Our target was an ImmA/IrrE family metallo-endopeptidase.

Target sequence: MEIERKIRQLIHQYKTDNPFALAEAKNIHVIYGDLGGKLGNYLKYKRSKFILIDDKRTPQDMLNFVCAHELGHALCTPDDNTQWLKTYTMSINANKVEHVANRFAVELLLNDEYISNNKDRSLYDLAKCRGVPEQFIQLKNE

Starting minibinder sequence: NKLKSKKARAALKKLMKKIIAETTWESVAEEISKIVKTEKAKKIYDEVKAEYKADYPGVPGKFEQVHNIAMAQDVADLIIEAN

Every structure and outcome here was computed rather than measured, so take the effects on binding as plausible guesses.

## Mutant 1: Y56→L and D74→E

We begin with a pair of replacements. The binder's Y56, in a loop, only grazed target Y45, while D74, on helix 4, formed a salt bridge with target R47.

This mutant ranked lower than the starting design, which remained our baseline, the best design so far. It could not be placed reliably on the target, so we had no new contacts to inspect and no way to divide the blame.

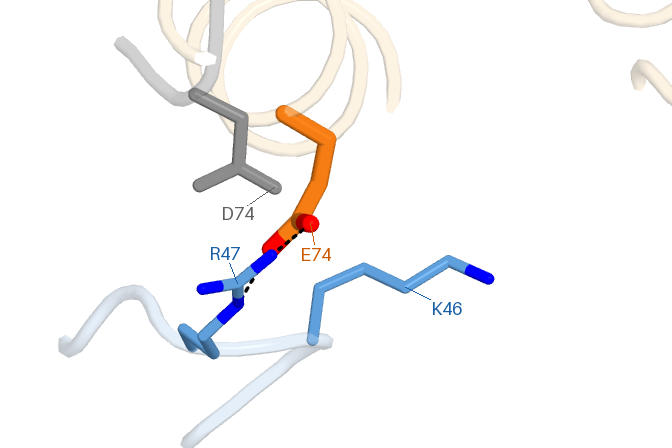
D74→E beside target K46 and R47, with the old side chain in gray, the new one in orange and target residues in blue. Each close-up shows one of several predicted models, with close polar atoms joined by dashes; the description keeps to bonds found in a majority of the models.

## Mutant 2: I69→L

Also on binder helix 4, I69 rested against the target's strand residues H29, I31 and F50. Leucine offered the same atoms with the branch moved outward.

The result was expected to be a weaker binder, and it had no dependable pose. Since size and hydrophobicity hardly changed, shape probably mattered against this patch.

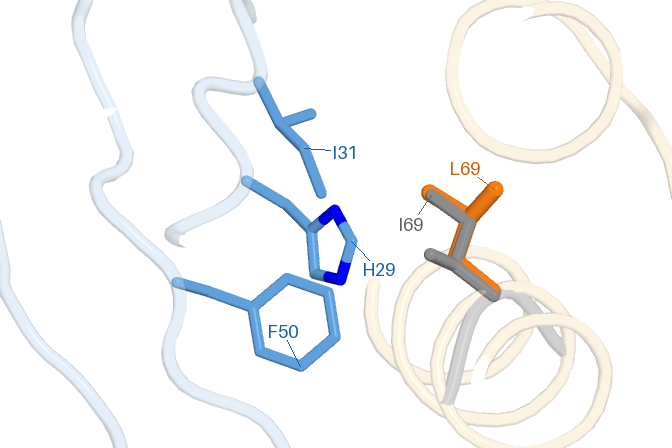
I69→L with target H29, I31 and F50.

## Mutant 3: Y52→M and Q73→S

Y52, on binder helix 3, lay against target Y45 and K46. Q73, on helix 4, just brushed target N27, H29 and S48.

Together, the replacements ranked lower, and the binding arrangement became uncertain. Losing the aromatic ring could have hurt, as could losing glutamine's reach, but the pair did not separate those possibilities.

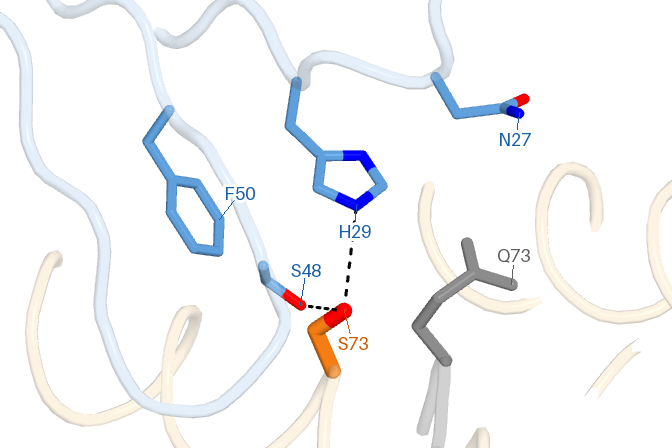
Q73→S near target N27, H29, S48 and F50.

## Mutant 4: F63→M

Next, a rigid ring gave way to a flexible chain. On binder helix 4, F63 had touched target Y45 and W84.

Methionine ranked higher, and this mutant became the baseline. M63 kept the contact with target Y45 and exchanged W84 for L43. Elsewhere, binder K62 met target G33, while binder I69 lost target I31. Perhaps the flexible side chain settled more easily against the target's strand.

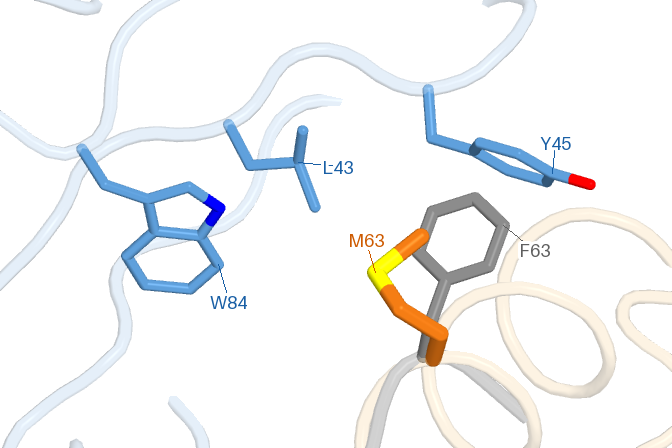
F63→M among target L43, Y45 and W84.

## Mutant 5: Y52→W

In this baseline, binder Y52 leaned on K46, in a target loop. What would a larger aromatic do there?

Tryptophan ranked far lower. No trustworthy pose emerged, so we could only infer that its double ring was hard to accommodate beside the lysine.

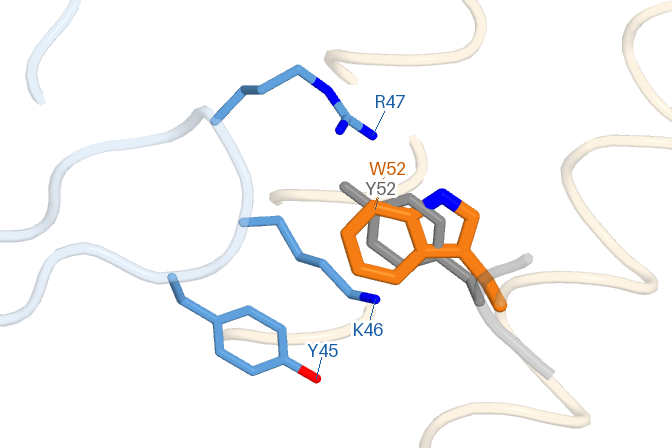
Y52→W beside target Y45, K46 and R47.

## Mutant 6: Y52→D

The same binder tyrosine then became aspartate, swapping the ring that touched target K46 for a short, negatively charged side chain.

A weaker binder was expected, again without a reliable pose. Opposite charges attract, but aspartate presumably could not replace the broad surface that tyrosine laid against the lysine.

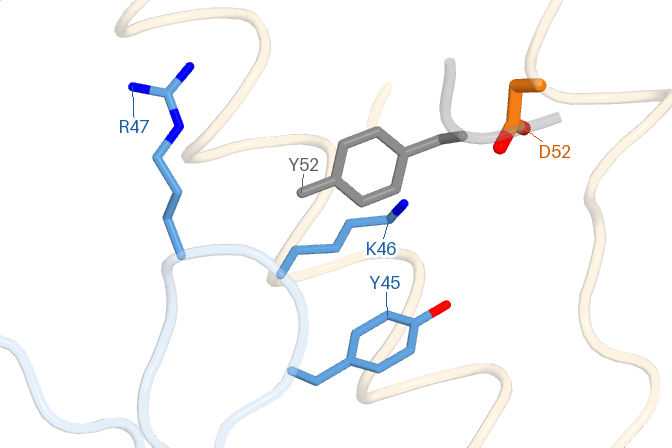
Y52→D with target Y45, K46 and R47.

## Mutant 7: D55→Q

One turn along binder helix 3, D55 pressed against target K46 and formed a salt bridge with it. Glutamine kept the position polar, but was longer and neutral.

This mutant ranked far below the baseline, and its placement on the target was unresolved. The likeliest reason was the loss of the negative charge that paired with the lysine.

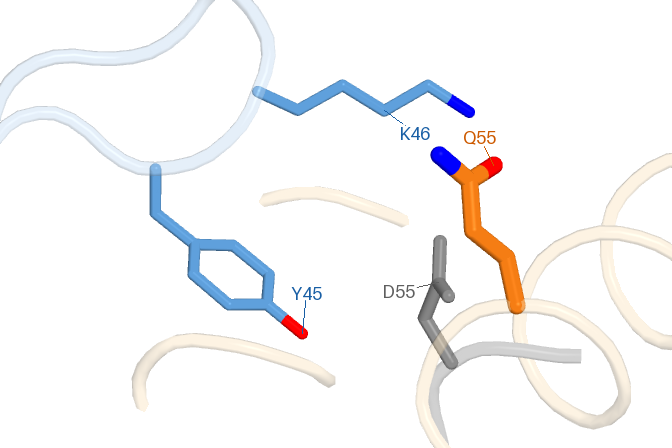
D55→Q next to target Y45 and K46.

## Mutant 8: Y52→E

Back at binder position 52, glutamate replaced the ring lying against target K46, offering an acid with more reach than aspartate.

It ranked lower. E52 found no lasting partner. Binder M71 gained contact with target K46, and binder E81 paired with target R47, but the salt bridges from binder E51 and D55 disappeared. A further acid may have disturbed its acidic neighbors, or the ring may have helped hold them in position.

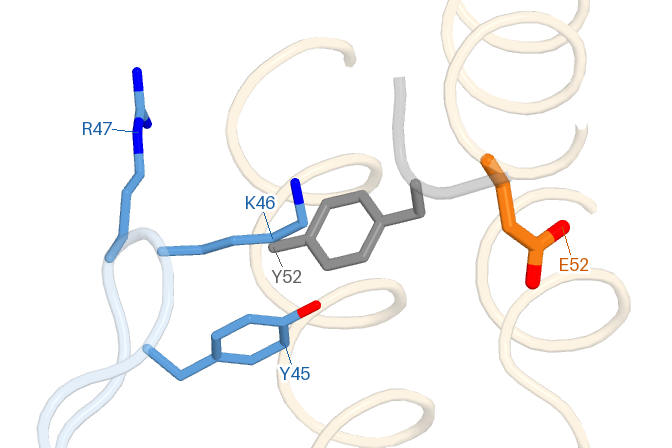
Y52→E alongside target Y45, K46 and R47.

## Mutant 9: Y56→L

Here the loop replacement from the first mutant returned alone. By now, binder Y56 had no persistent contact with the target.

The mutant was expected to be a stronger binder, so L56 joined M63 in the baseline. Leucine made no lasting contact either, although binder A70 picked up target K46 and binder M63 lost target Y45. Those shifts did not clearly explain the gain. The result did cast suspicion on D74→E in the first mutant, though the baselines differed.

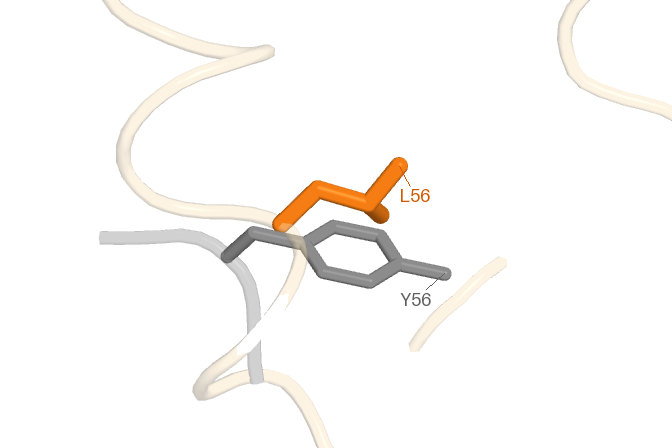
Y56→L, with no target residue close enough to be drawn.

## Mutant 10: N1→S and I20→T

Both of these replacements fell in binder loops, one at the very start of the chain. Neither N1 nor I20 touched the target consistently.

The pair ranked far higher, and both were carried forward. The new residues also lacked steady target contacts, yet binder K13, on helix 1, gained a hydrogen bond to target N27. Binder D55 and M63 settled against target K46 and Y45, respectively, while binder A70 lost its contact with that lysine. An indirect effect on how the helices sat was plausible, but neither replacement could be credited alone.

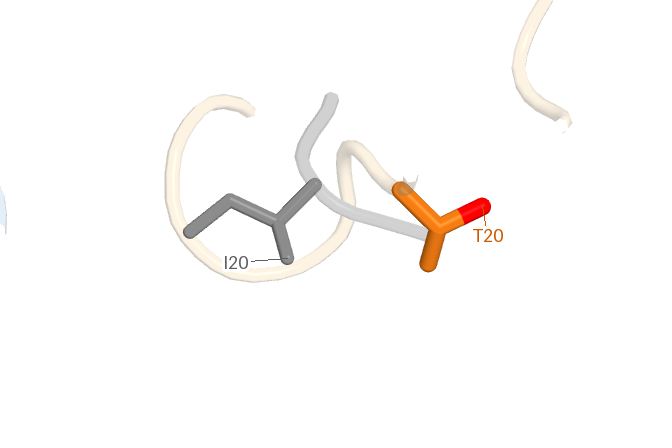
I20→T, with the old binder laid onto the new pose and no target residue near enough to be drawn.

## Mutant 11: A70→K

On binder helix 4, the small A70 nestled against target Y45 and F50. Lysine brought length and a positive charge.

This mutant was expected to be a much weaker binder. K70 held no stable contact, the binder shifted, and the links from binder K13, K17 and E51 to target N27, E24 and K46, respectively, were lost. Lysine was probably too large for the spot, and its charge may have been unwelcome near target K46 and R47.

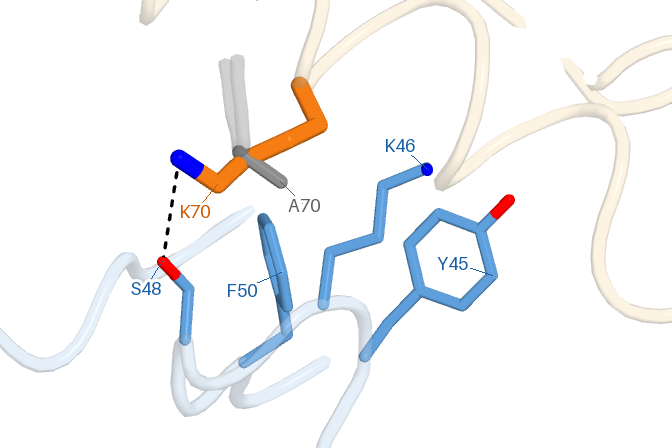
A70→K with target Y45, K46, S48 and F50.

## Mutant 12: Y52→F and K62→L

Each replacement here removed a polar group. Binder Y52 touched target K46. K62, on binder helix 4, hydrogen-bonded to the backbone of target D34 and lay along target L35 and L52.

The combination ranked far lower. F52 still touched target K46, whereas L62 met target I31 and G33, without the backbone bond. Among other shifts, binder E81 replaced E51 as a partner of target R47, and binder Q73 lost its hydrogen bond to target H29. Losing lysine's polar tip was a plausible cause, but the missing tyrosine hydroxyl could not be excluded.

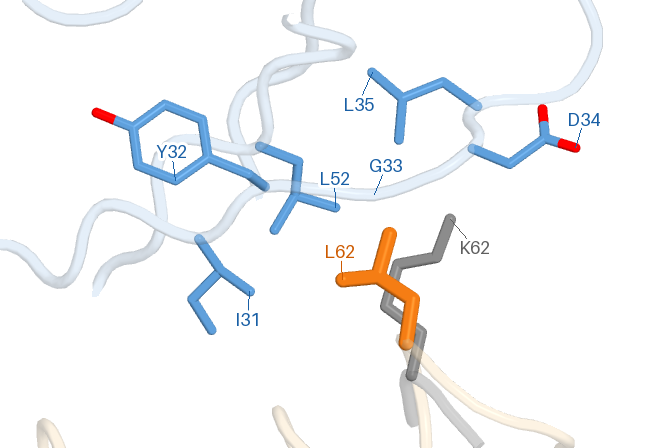
K62→L near target I31, G33, D34, L35 and L52.

## Mutant 13: D74→E

Now the other half of the first mutant appeared by itself. Binder D74, the salt-bridge partner of target R47, grew by one carbon and kept its charge.

A much weaker binder was predicted. E74 still paired with the arginine, but binder E51 no longer did. Binder K13 lost target N27 and binder M63 lost target L43, although binder I69 regained target I31. The longer acid seemed to preserve its own bridge at the expense of the surrounding geometry.

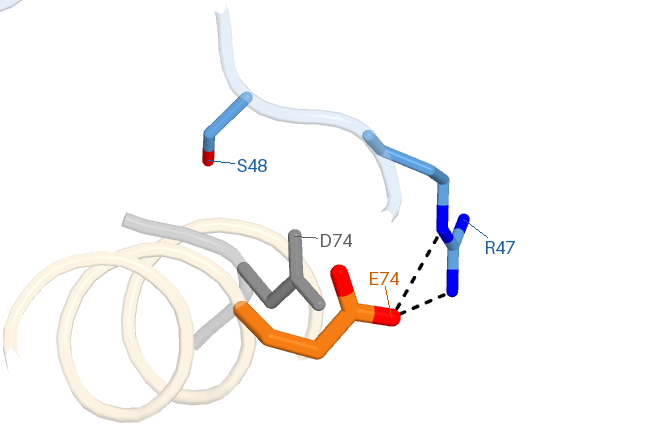
D74→E beside target R47 and S48.

## Mutant 14: A70→Q

We return to the binder alanine against target Y45 and F50, this time replaced by a longer side chain with no charge.

Glutamine ranked far lower. Yet it touched target Y45, K46 and R47 and hydrogen-bonded to target S48, including its backbone. It no longer met target F50, and binder V66 lost target L43. Taken with lysine, this suggested that the site suited a small, nonpolar residue, and that added hydrogen bonds did not make up for a poorer fit.

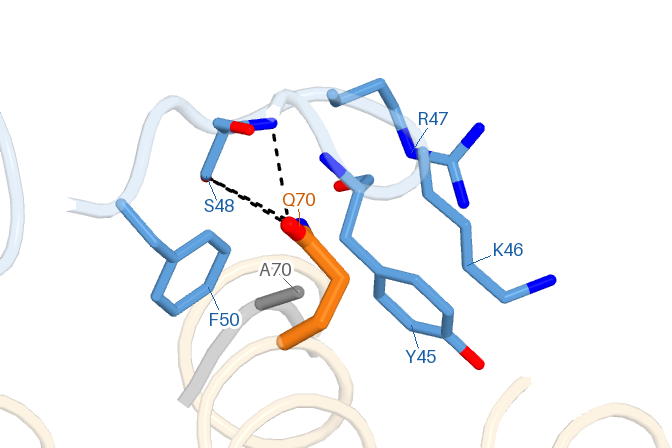
A70→Q among target Y45, K46, R47, S48 and F50.

## Mutant 15: K62→Q and D74→E

These replacements sat three turns apart on binder helix 4. K62 had engaged the target's D34 backbone, L35 and L52, while D74 had paired with target R47.

The mutant fell far below the baseline in rank. Q62 only skimmed its surroundings, and E74 touched target R47 without a salt bridge. Binder K13, E51 and Y52 also lost contacts, though binder M71 reached target K46. Because D74→E had been very costly alone, glutamine's share remained unknown.

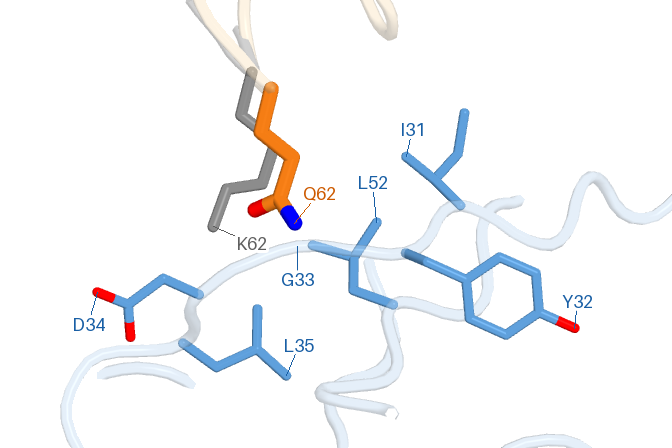
K62→Q with target I31, G33, D34, L35 and L52.

## Mutant 16: V66→I

V66, on binder helix 4, sat on the hydrophobic patch formed by target L43, Y45 and F50. Isoleucine added one carbon.

The ranking was essentially unchanged, and the baseline kept valine. I66 touched the same residues, while binder M63 lost target L43. The patch apparently tolerated a slightly larger branched side chain without rewarding it.

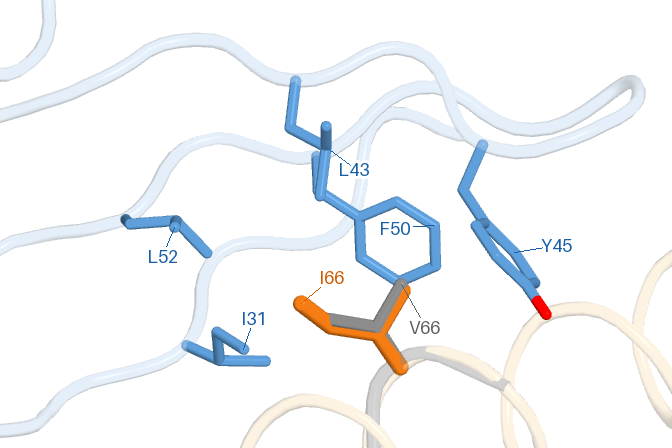
V66→I amid target I31, L43, Y45, F50 and L52.

## Mutant 17: Q65→L

Next door, binder Q65 rested on target I31. The replacement set a hydrophobic side chain against that hydrophobic partner.

Leucine was expected to make a far weaker binder. It still touched target I31, as binder I69 now did, and binder Y52 gained target Y45. However, binder K13 lost its hydrogen bond to target N27, and binder M63 lost target Y45. These exchanges did not readily explain so large a drop, though glutamine's polar end may have suited a partly exposed position.

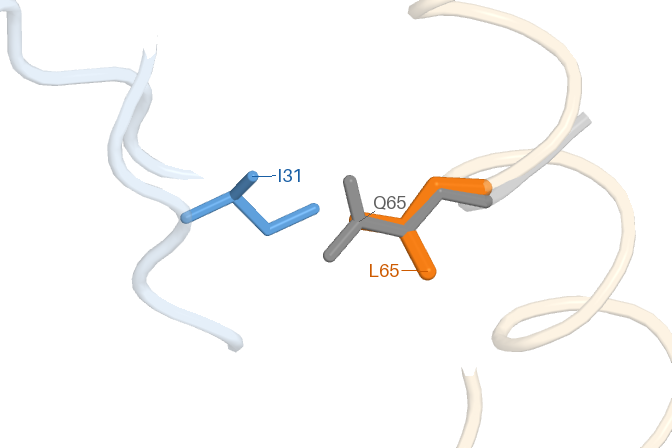
Q65→L beside target I31.

## Mutant 18: M63→Y

Binder M63 lay against target L43 and Y45. Tyrosine put an aromatic ring back at this position, now carrying a hydroxyl.

The two ranked about level, so methionine stayed. Y63 touched target L43 and W84. A ring was evidently acceptable, so flexibility alone was unlikely to explain methionine's earlier gain. Both residues reached target L43, which phenylalanine had not, and that may have mattered more, although the baseline had changed in between.

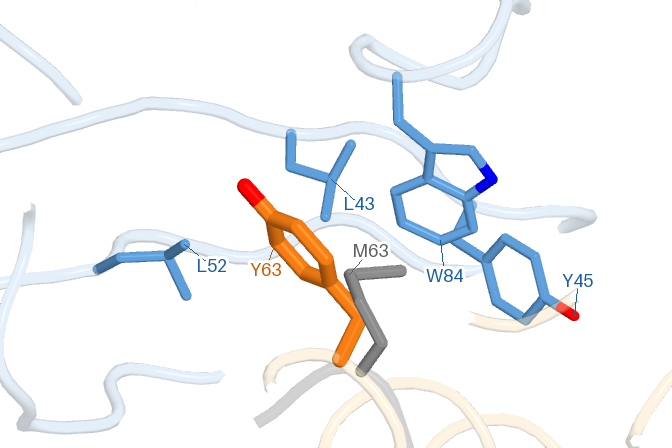
M63→Y with target L43, Y45, L52 and W84.

## The overall best, and what the target favored

The best design was mutant 10, carrying N1→S, I20→T, Y56→L and F63→M. It ranked far higher than the start, and its interface was predicted with confidence.

Final sequence: SKLKSKKARAALKKLMKKITAETTWESVAEEISKIVKTEKAKKIYDEVKAEYKADLPGVPGKMEQVHNIAMAQDVADLIIEAN

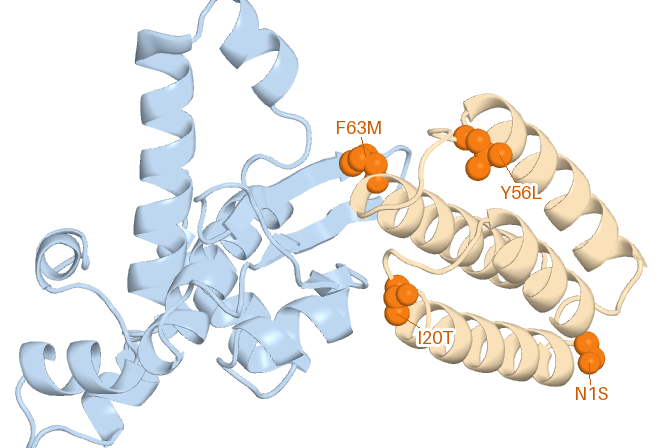
The whole final complex, with the target in pale blue, the binder in pale orange and the side chains that differ from the start as orange spheres.

So what did this target want? First, the predictions favored a closely fitting nonpolar face on binder helix 4, laid across target H29, L43, Y45 and F50. That meant methionine or tyrosine at 63, valine or isoleucine at 66, isoleucine over leucine at 69, and a small alanine at 70.

Second, they favored acids around the target's positively charged K46 and R47, supplied by binder E51, D55 and D74, with the ring of binder Y52 against the lysine. Charge appeared to matter at 55, and short length at 74.

Third, they favored keeping binder Q65 against target I31 and probably binder K62 at the target's D34 backbone, though K62 was never replaced alone. Binder K13, K17, H67 and Q73 added polar links to target N27, E24, Y45 and H29, respectively, but their individual worth went untested.

The replacements to avoid, by these predictions, were long polar side chains at binder position 70, acids or tryptophan at 52, glutamine at 55, leucine at 65 or 69, and glutamate at 74. The binder's loops deserved attention too, since the largest predicted gain came from positions with no steady hold on the target.